# Antibody substitutions against a bacterial dioxygenase ferredoxin

The target is the ferredoxin subunit of bacterial bifunctional 3-phenylpropionate/cinnamic acid dioxygenase.

Target sequence: MLRACTVDELPPGESVRIAGPEPIAVFNADGELYAIGDTCSHQDASLADGWLEGCFVECPLHAALFDLRTGLPSCLPAKEAVRTYEVRVEAGVIYVLAEAAGRAEDAA

Starting antibody Fv, with heavy (HC) and light (LC) chains each numbered sequentially: VH: QVQLVQSGAEVKKPGASVKVSCKASGYTFTTRNINWMRQAPGQGLEWMGWISPQTLSTTYADKFQGRVTFTLDTSISTAYMELSRLRSDDTAVYYCARSSYDYSTAFAYWGQGTLVTVSS VL: DVVMTQSPLSLPVTLGQPASISCRSSQSRVIPSGISLLHWYLQKPGQSPQLLIYIASNRASGVPDRFSGSGSGTDFTLKISRVEAEDVGVYYCMQSLKGLRTFGQGTKLEIK

Co-folded model of the target and the binder:
């Protein structure tokens, strides 16, 4: 697990970047936490610096919109998804699981 | 399947408080916010706010700020809404709801509603 | 503060005829790329609300094709191509904006 920050350090509407060879952006979207690959697949921009509304973030360099739930771009010019990551909170600290994204929060 | 089951109807006097429960099942409770709405008889829906089980943060609509409190008991997957200093215009059906992962901020799952009647 | 205004507030419709409900937001979207976090619900008599349309135009699972949503910016429309008896109830739009959720007043659809 990669440590992002405390929950108090990431209020609703805010984001944080976990540095590394594959940087990860963590978002507090109206009280729900999401983690995706930080690099906008179109232009290598940081999605943690993007414009957040609901479960969408807009890349700061182009009007490329990414769905935080899936990592998929929703409009041109972006064509490639960013990776999604599972987020956990333990003892008030936000962690990201560096392995494959999980979708288990909704029942099948 | 996802279910939200609310506590039963309540009758209260003005000045009292009411606490409505919303028990969630069919998903991991800590992954999605619980939103609260109310609907006065013959009136439209009002959003009251949400609580995040993930972060323990809350947002209250301005109209209810200072009178409503959202709490959780994660050991039984239950959210609570407490409304204080009740008055007759608080008579309403109160709903809990959550979003679906697939539908963004839309409320895909609703509790059955809890009628709270405030009368002298 | 966002205000959501629906019209009409009362909508009597003959079975099999089309229906159209308007929803107007006092504020435009925040995201420059054009996504609209505007959703539509139906509350049938005696029931909890149910989701019909999410993000302006997408039908929720199990919602019949006769329901469609459209619009962007501040103006949104829900259409029913052929009203059936089971469509009776109150229709609400709801916008998600800046962490807040705001419902329209509701449109009561009745069979005349």
């Amino acid at each position: 697990m990669l440590r992002a920050c405390t929950v108090d350090e990431l209020p609703p509407g805010e984001s944080v970047r976990i540095a590394g060879p594959e940087p990860i952006a963590v978002f507090n979207a109206d009280g729900e936490l999401y983690a995706i690959g930080d690099t906008c697949s179109h232009q290598d921009a940081s999605l943690a610096d993007g414009w957040l509304e609901g479960c969408f973030v807009e890349c700061p360099l182009h009007a490329a919109l990414f769905d935080l739930r899936t990592g998929l771009p929703s409009c041109l010019p972006a064509k490639e998804a960013v990776r999604t990551y599972e987020v956990r909170v333990e003892a008030g600290v936000i962690y990201v699981l560096a392995e494959a994204a999980g979708r288990a929060e909704d029942a099948a | 399947q996802v279910q939200l089951v609310q506590s039963g109807a309540e009758v209260k006097k003005p000045g009292a408080s009411v606490k409505v429960s919303c028990k969630a099942s069919g998903y991991t409770f800590t992954t999605r916010n619980i939103n609260w709405m109310r609907q006065a008889p013959g009136q439209g829906l009002e959003w009251m706010g949400w609580i995040s089980p993930q972060t323990l943060s809350t947002t209250y609509a301005d109209k209810f700020q200072g009178r409503v409190t959202f709490t959780l008991d994660t050991s039984i997957s239950t959210a609570y809404m407490e409304l204080s200093r009740l008055r007759s215009d608080d008579t309403a059906v109160y709903y809990c709801a959550r979003s679906s992962y697939d539908y963004s901020t839309a409320f895909a799952y609703w509790g059955q509603g809890t009628l709270v009647t405030v009368s002298s | 503060d966002v205000v959501m205004t629906q019209s009409p507030l009362s909508l009597p419709v003959t079975l099999g005829q089309p229906a159209s409900i308007s929803c107007r937001s006092s504020q435009s979207r925040v995201i420059p790329s054009g996504i609209s976090l505007l959703h539509w619900y139906l509350q049938k008599p005696g029931q909890s609300p149910q989701l019909l349309i999410y993000i302006a135009s997408n039908r929720a699972s199990g919602v019949p094709d006769r329901f469609s949503g459209s619009g962007s910016g501040t103006d949104f429309t829900l259409k029913i191509s052929r009203v059936e008896a089971e469509d009776v109830g109150v229709y609400y739009c709801m916008q998600s904006l800046k962490g807040l959720r705001t419902f329209g007043q509701g449109t009561k659809l009745e069979i005349k």

All structures here are computer models, and the binding effects are predicted from them rather than measured.

## HC Asn33→Ser + HC Asp102→Glu

Is this pair worth making in the starting design, our initial baseline?

Prediction: Probably not; binding is predicted to fall. HC Ser33 keeps the hydrogen bonds to target Asp30 and Glu32 but loses asparagine's packing against Glu32. HC Glu102 preserves a backbone hydrogen bond to target Arg69. The shorter serine may be the cost, though neither substitution is tested alone.

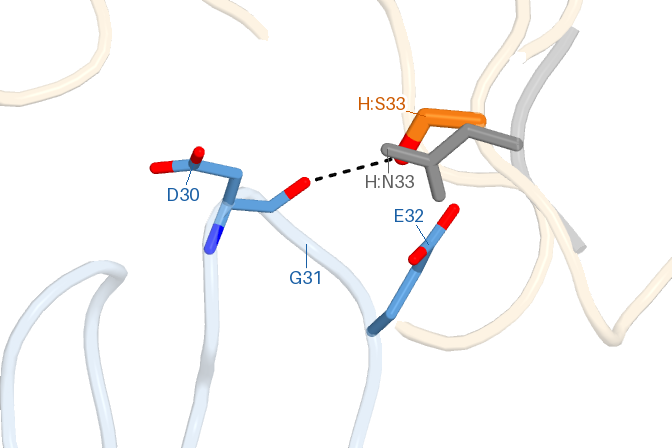
HC Asn33→Ser near target Asp30, Gly31 and Glu32, with the old side chain gray, the new one orange and target residues blue. Throughout, dashed lines are the polar contacts of just the one model drawn; the text goes by what most predictions agree on, which may be fewer bonds.

## HC Ser100→His + HC Tyr101→Glu

A colleague thinks this candidate binds more poorly than the baseline. Is that so?

Prediction: Yes, much weaker binding is expected. In the baseline, HC Ser100 has no steady contact, while HC Tyr101 hydrogen-bonds to target Arg69 and rests against Arg69, Arg103 and Glu105. The candidate cannot be placed reliably on the target, so blaming the lost aromatic ring is only an inference.

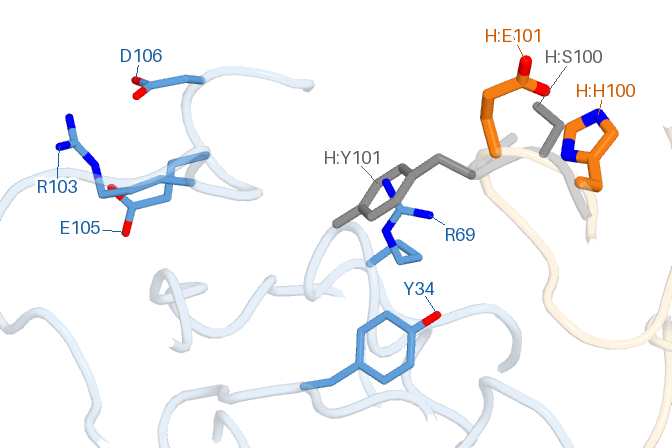
HC Ser100→His + HC Tyr101→Glu near target Arg69, Arg103 and Glu105.

## HC Asp102→Trp + HC Tyr103→Asn

What would you expect from these substitutions in CDR-H3?

Prediction: Expect weaker binding. HC Trp102 retains the backbone hydrogen bond to target Arg69, and HC position 103 only grazes the target either way. The damage seems indirect: HC Tyr101 loses packing and a hydrogen bond with target Arg69, while HC Arg32 loses its bond to target Tyr34 and sits near the like-charged Arg69.

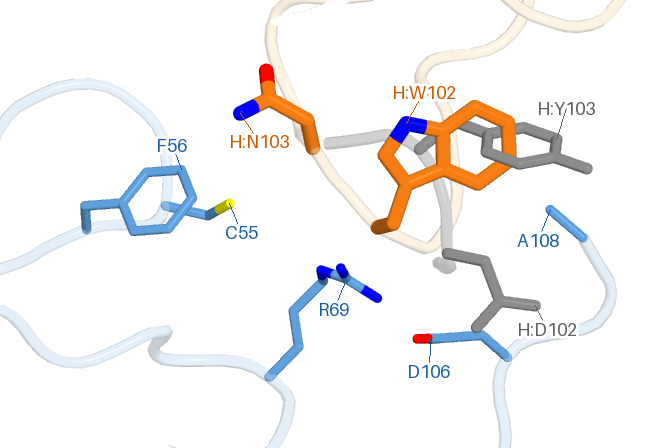
HC Asp102→Trp + HC Tyr103→Asn near target Cys55, Phe56 and Arg69.

## HC Tyr27→Arg + LC Ser33→Glu

I am considering a new charge on each chain. Is it worthwhile?

Prediction: Probably not; predicted binding falls sharply. HC Tyr27 only brushes target Asp106 and Ala107, while the backbone of LC Ser33 hydrogen-bonds to target Glu58. A glutamate beside that acid could be repelled, but the candidate's model is too uncertain to show it.

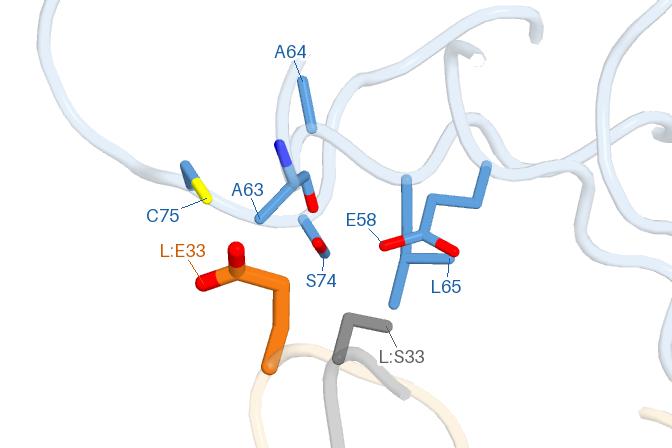
LC Ser33→Glu near target Glu58, Ala63 and Leu65.

## HC Arg98→Tyr + LC Ser96→Tyr

Would these two tyrosines weaken binding, as my colleague supposes?

Prediction: No, stronger binding is predicted, and this candidate becomes the baseline. LC Ser96 hardly reaches target Glu53, whereas tyrosine lies against target Asp30, Glu53 and Gly54 and hydrogen-bonds to Asp30 and the Gly54 backbone. Its ring plausibly fills space that serine leaves empty.

HC position 98 gives up its salt bridge to target Asp106, and LC Arg101 loses one to target Asp30. In return, HC Asp102 pairs with target Arg103, and HC Tyr101 gains packing against target Tyr34 and Asp106. The credit belongs to the pair.

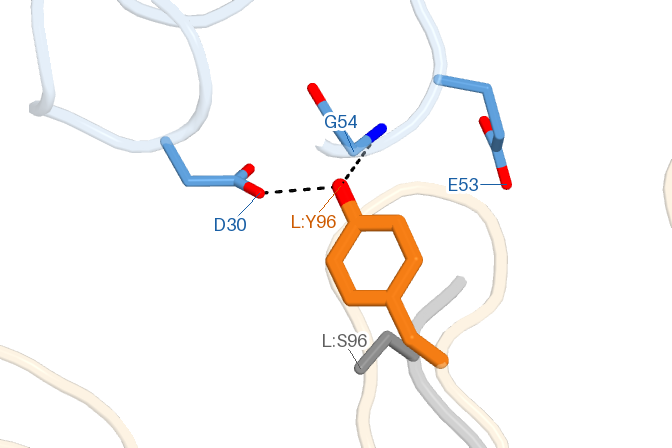
LC Ser96→Tyr near target Asp30, Glu53 and Gly54.

## HC Ser52→His + HC Thr55→Trp

What should happen with these larger side chains in CDR-H2?

Prediction: Expect far weaker binding. HC Ser52 hydrogen-bonds to the backbone of target Gly31, and HC Thr55 nestles against target Gly31 and Leu33. No dependable arrangement emerges for the candidate. Such a close approach may leave too little room for rings.

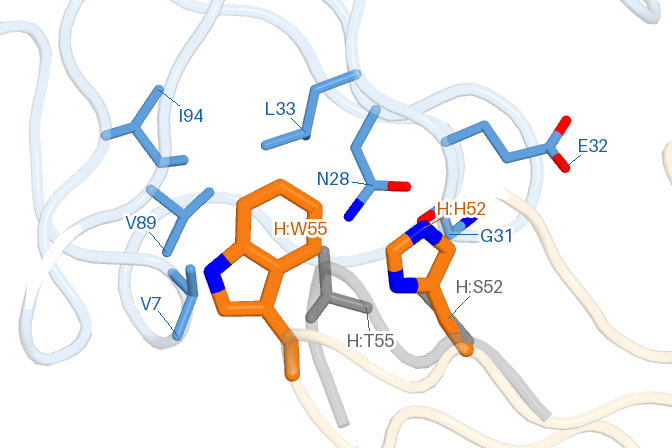
HC Ser52→His + HC Thr55→Trp, overlaid on the baseline's pose, near target Gly31, Glu32 and Leu33.

## HC Gln54→Leu + HC Thr105→Lys

Are this leucine and lysine worth introducing?

Prediction: Probably not; a large loss of binding is predicted. HC Leu54 touches target Leu33 and Val89 but cannot replace glutamine's hydrogen bond to the Leu33 backbone. HC Lys105 reaches further than threonine, bonding to the backbone of target Ala29 and forming a salt bridge with target Glu32. LC Arg101 also regains its bridge to target Asp30.

However, HC Arg32 loses packing against target Glu32, and HC Tyr101 loses contacts with target Arg103 and Asp106. The new charge pairs apparently do not repay these losses.

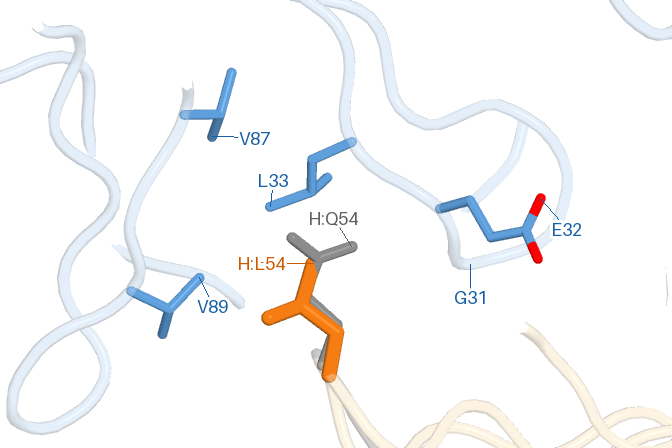
HC Gln54→Leu near target Leu33, Val87 and Val89.

## HC Gly26→Arg + HC Ser52→Gly

My colleague expects this pair to trail the baseline. Do you agree?

Prediction: Yes, modelled binding is much weaker. HC Arg26 finds no lasting partner where glycine skimmed target Ala107. HC Gly52 loses serine's hydrogen bond and packing with target Gly31, suggesting that the small hydroxyl side chain matters. HC Tyr101 also sheds contacts with target Tyr34, Arg103 and Asp106, although LC Arg101 recovers its salt bridge to target Asp30.

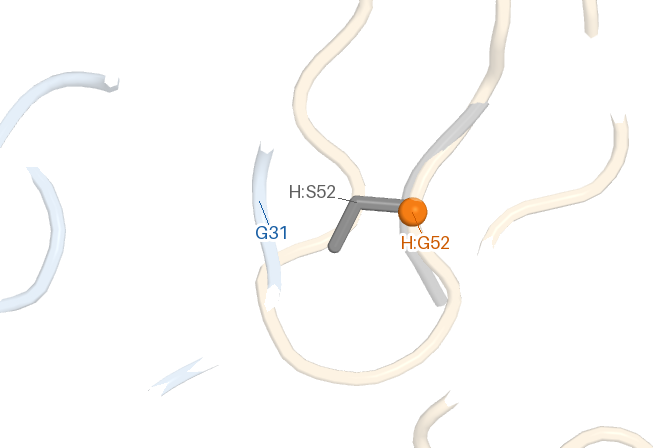
HC Ser52→Gly beside target Gly31.

## HC Arg32→Glu + LC Ser33→Asn

How would this candidate fare against the target?

Prediction: Expect a steep drop in binding. HC Arg32 forms salt bridges with target Glu32 and Asp106 and a hydrogen bond with target Tyr34, while LC Ser33 rests against target Leu65. The new contacts cannot be modelled with confidence. Reversing a charge between two acids probably causes repulsion, though the asparagine may also contribute.

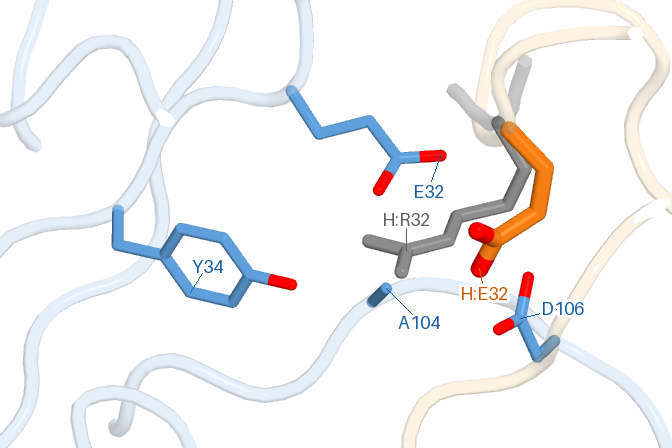
HC Arg32→Glu, overlaid on the baseline's pose, near target Glu32, Tyr34 and Asp106.

## HC Tyr101→Ile + HC Ser104→Tyr

Is it worth moving a tyrosine along CDR-H3 this way?

Prediction: Not for binding; little change is expected, and the baseline stays. HC Ile101 keeps only target Arg69 from tyrosine's broad footprint, and HC Asp102 loses its bonds to target Arg69 and Arg103. However, HC Tyr104, replacing a scarcely engaged serine, lies against target Phe56 and Arg69 and hydrogen-bonds to Asp67 and Arg69. LC Ile31 also reaches target Phe56. Gains and losses appear to cancel.

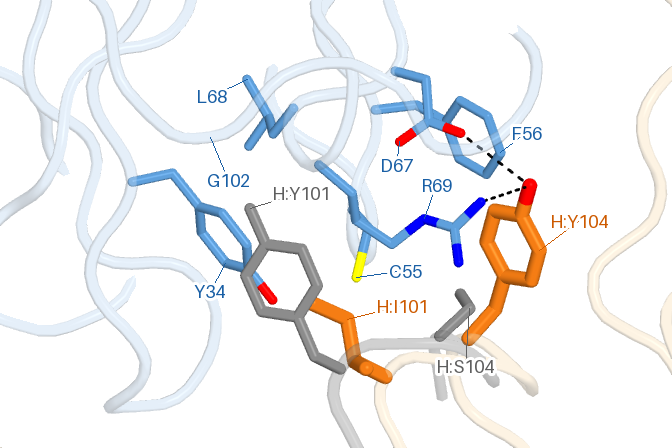
HC Tyr101→Ile + HC Ser104→Tyr near target Tyr34, Phe56, Asp67 and Arg69.

## HC Ser57→Gln + LC Ser33→Gly

Is it true, as a colleague believes, that this candidate binds less well than the baseline?

Prediction: No, it is predicted to bind more strongly, and both substitutions carry forward. HC Ser57 only grazes target Pro12 and Gly31. The longer glutamine settles against target Val7 and Pro12 and hydrogen-bonds to Asn28 and the backbones of Val7 and Leu10. LC Gly33 gives up packing against target Leu65, as HC Tyr101 does against target Asp106. Glutamine's reach and amide offer a plausible explanation, but the glycine's share is unknown.

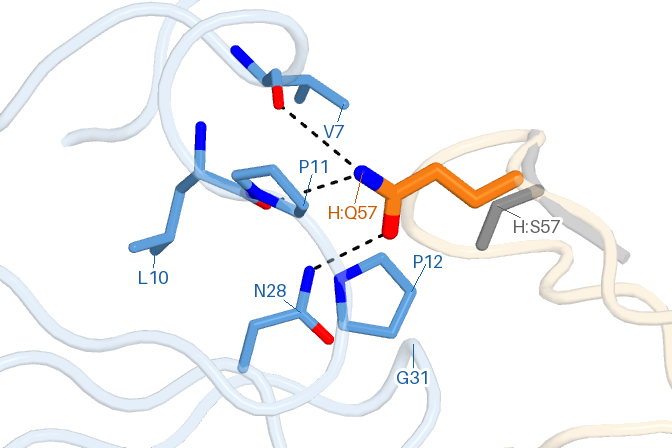
HC Ser57→Gln near target Val7, Leu10, Pro12 and Asn28.

## HC Arg32→Lys + HC Trp50→Tyr

What do you expect from exchanging these residues for chemical relatives?

Prediction: Weaker binding is expected. HC Lys32 keeps the charge but loses arginine's salt bridge to target Glu32 and hydrogen bond to target Tyr34. HC Trp50 covers target Pro12, Asp30 and Gly31, whereas tyrosine covers only Asp30. Added hydrogen bonds, from HC Thr55 to target Gly31 and LC Tyr96 to target Gly54, seem insufficient. Shape appears to matter even within a chemical class.

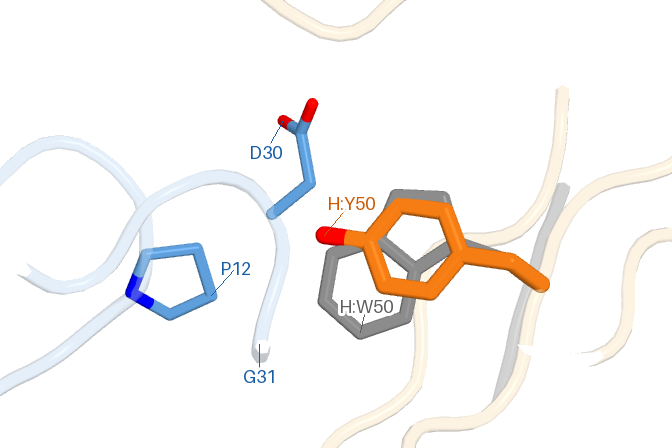
HC Trp50→Tyr near target Pro12, Asp30 and Gly31.

## HC Gln57→Leu + LC Leu37→Tyr

I am thinking about this combination. Is it worth it?

Prediction: Probably not; computed binding declines. HC Leu57 still meets target Val7 and Pro12 but loses all of glutamine's hydrogen bonds, consistent with a role for the amide. LC Tyr37 bonds to the backbones of target Glu53 and Cys55, yet trades leucine's packing against target Phe56 for Gly54. LC Pro32 also loses packing against target Ala63. Either substitution could be responsible.

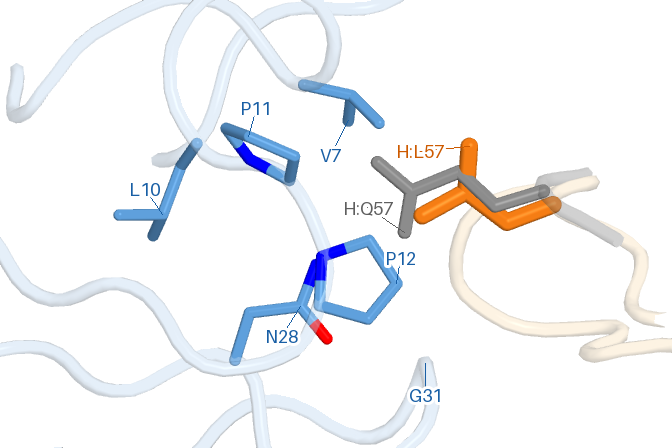
HC Gln57→Leu near target Val7, Leu10, Pro12 and Asn28.

## LC Ile31→Leu + LC Lys98→Arg

My colleague suspects these substitutions reduce binding. What is your view?

Prediction: They are predicted to strengthen it, making this the new baseline. LC Leu31 keeps isoleucine's contacts with target Glu53 and Leu65 and adds Phe56, so its branching may fit this largely hydrophobic patch better. LC Arg98 makes the same backbone hydrogen bond to target Glu53 as lysine, and LC Tyr96 regains its bond to target Gly54. Neither substitution's effect is isolated.

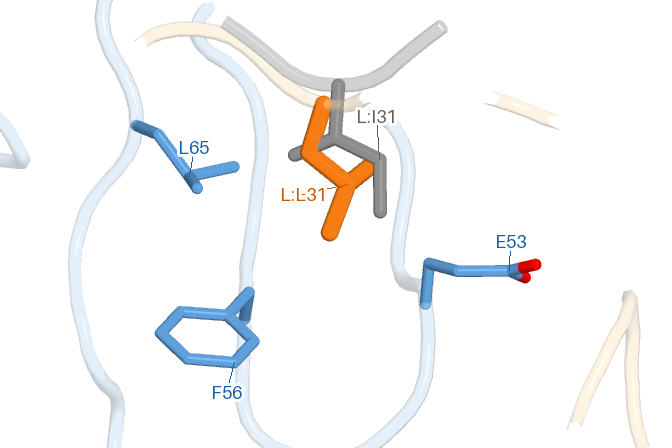
LC Ile31→Leu near target Glu53, Phe56 and Leu65.

## HC Asn33→Glu + LC Leu31→Arg

What would follow from placing charges at these positions?

Prediction: Expect much weaker binding. HC Asn33 hydrogen-bonds to target Asp30 and Glu32, acids that could repel glutamate. LC Leu31 lies against target Glu53, Phe56 and Leu65, where arginine might suit the acid but not its hydrophobic neighbors. Both ideas are inferences, since the candidate has no trustworthy bound model.

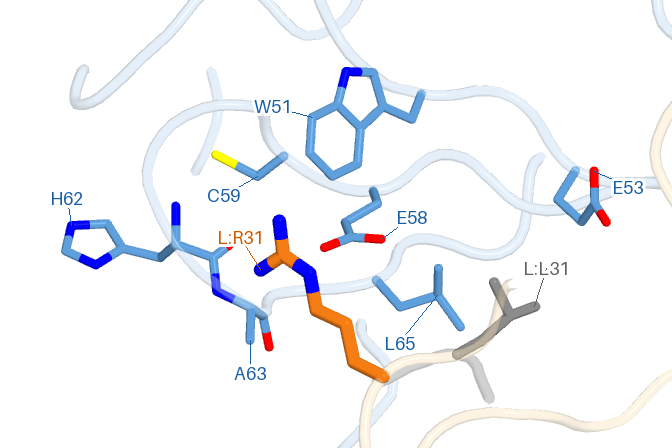
LC Leu31→Arg, overlaid on the baseline's pose, near target Glu53, Glu58 and Leu65.

## LC Arg29→Lys + LC Leu97→Pro

Would this light-chain pair be worth adding?

Prediction: Probably not; binding is predicted to weaken. LC Arg29 forms salt bridges with target Glu53 and Glu58, while lysine holds no steady contact. LC position 97 merely skims target Glu53 either way, but neighboring LC Tyr96 loses packing against target Asp30 and Glu53 and its bond to Gly54. Proline may be reshaping that loop.

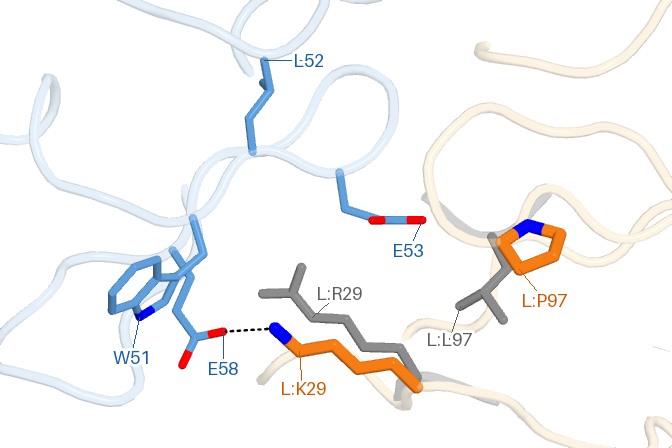
LC Arg29→Lys + LC Leu97→Pro near target Trp51, Glu53 and Glu58.

## Which design ranks highest?

The best candidate carries HC Ser57→Gln + HC Arg98→Tyr + LC Ile31→Leu + LC Ser33→Gly + LC Ser96→Tyr + LC Lys98→Arg. Its predicted binding is far stronger than the starting design's, and its interface is modelled with confidence.

Final sequence: VH: QVQLVQSGAEVKKPGASVKVSCKASGYTFTTRNINWMRQAPGQGLEWMGWISPQTLQTTYADKFQGRVTFTLDTSISTAYMELSRLRSDDTAVYYCAYSSYDYSTAFAYWGQGTLVTVSS VL: DVVMTQSPLSLPVTLGQPASISCRSSQSRVLPGGISLLHWYLQKPGQSPQLLIYIASNRASGVPDRFSGSGSGTDFTLKISRVEAEDVGVYYCMQYLRGLRTFGQGTKLEIK

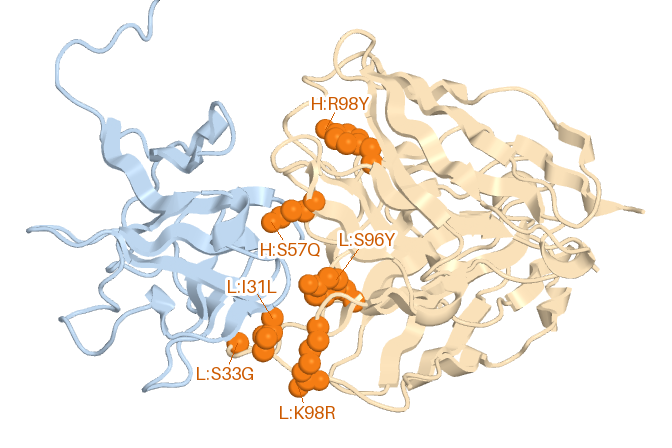
The final complex, with the target pale blue, the binder pale orange and side chains that differ from the start as orange spheres.

## What does this target want from a binder?

Because substitutions come in pairs, preferences at single positions are inferred. Around target Asp30 to Tyr34, the predictions favor arginine at HC 32, a neutral amide at HC 33, tryptophan's broad ring at HC 50, a small hydroxyl at HC 52 and glutamine at HC 54. Glutamine at HC 57 extends the hydrogen bonding to target Leu10 and Asn28. Target Arg69 suits a tyrosine, at HC 101 or, with isoleucine there, at HC 104.

Around target Glu53, Phe56, Glu58 and Leu65, they favor arginine at LC 29, hydrophobic side chains at LC 31, 32, 35, 37 and 55, and a small residue at LC 33. Tyrosine at LC 96 spans target Asp30 and Gly54.

The predictions disfavor acids facing the target's acids, bulky rings beside target Gly31, lysine replacing salt-bridging arginines, leucine replacing hydrogen-bonding glutamines, and possibly proline next to LC Tyr96.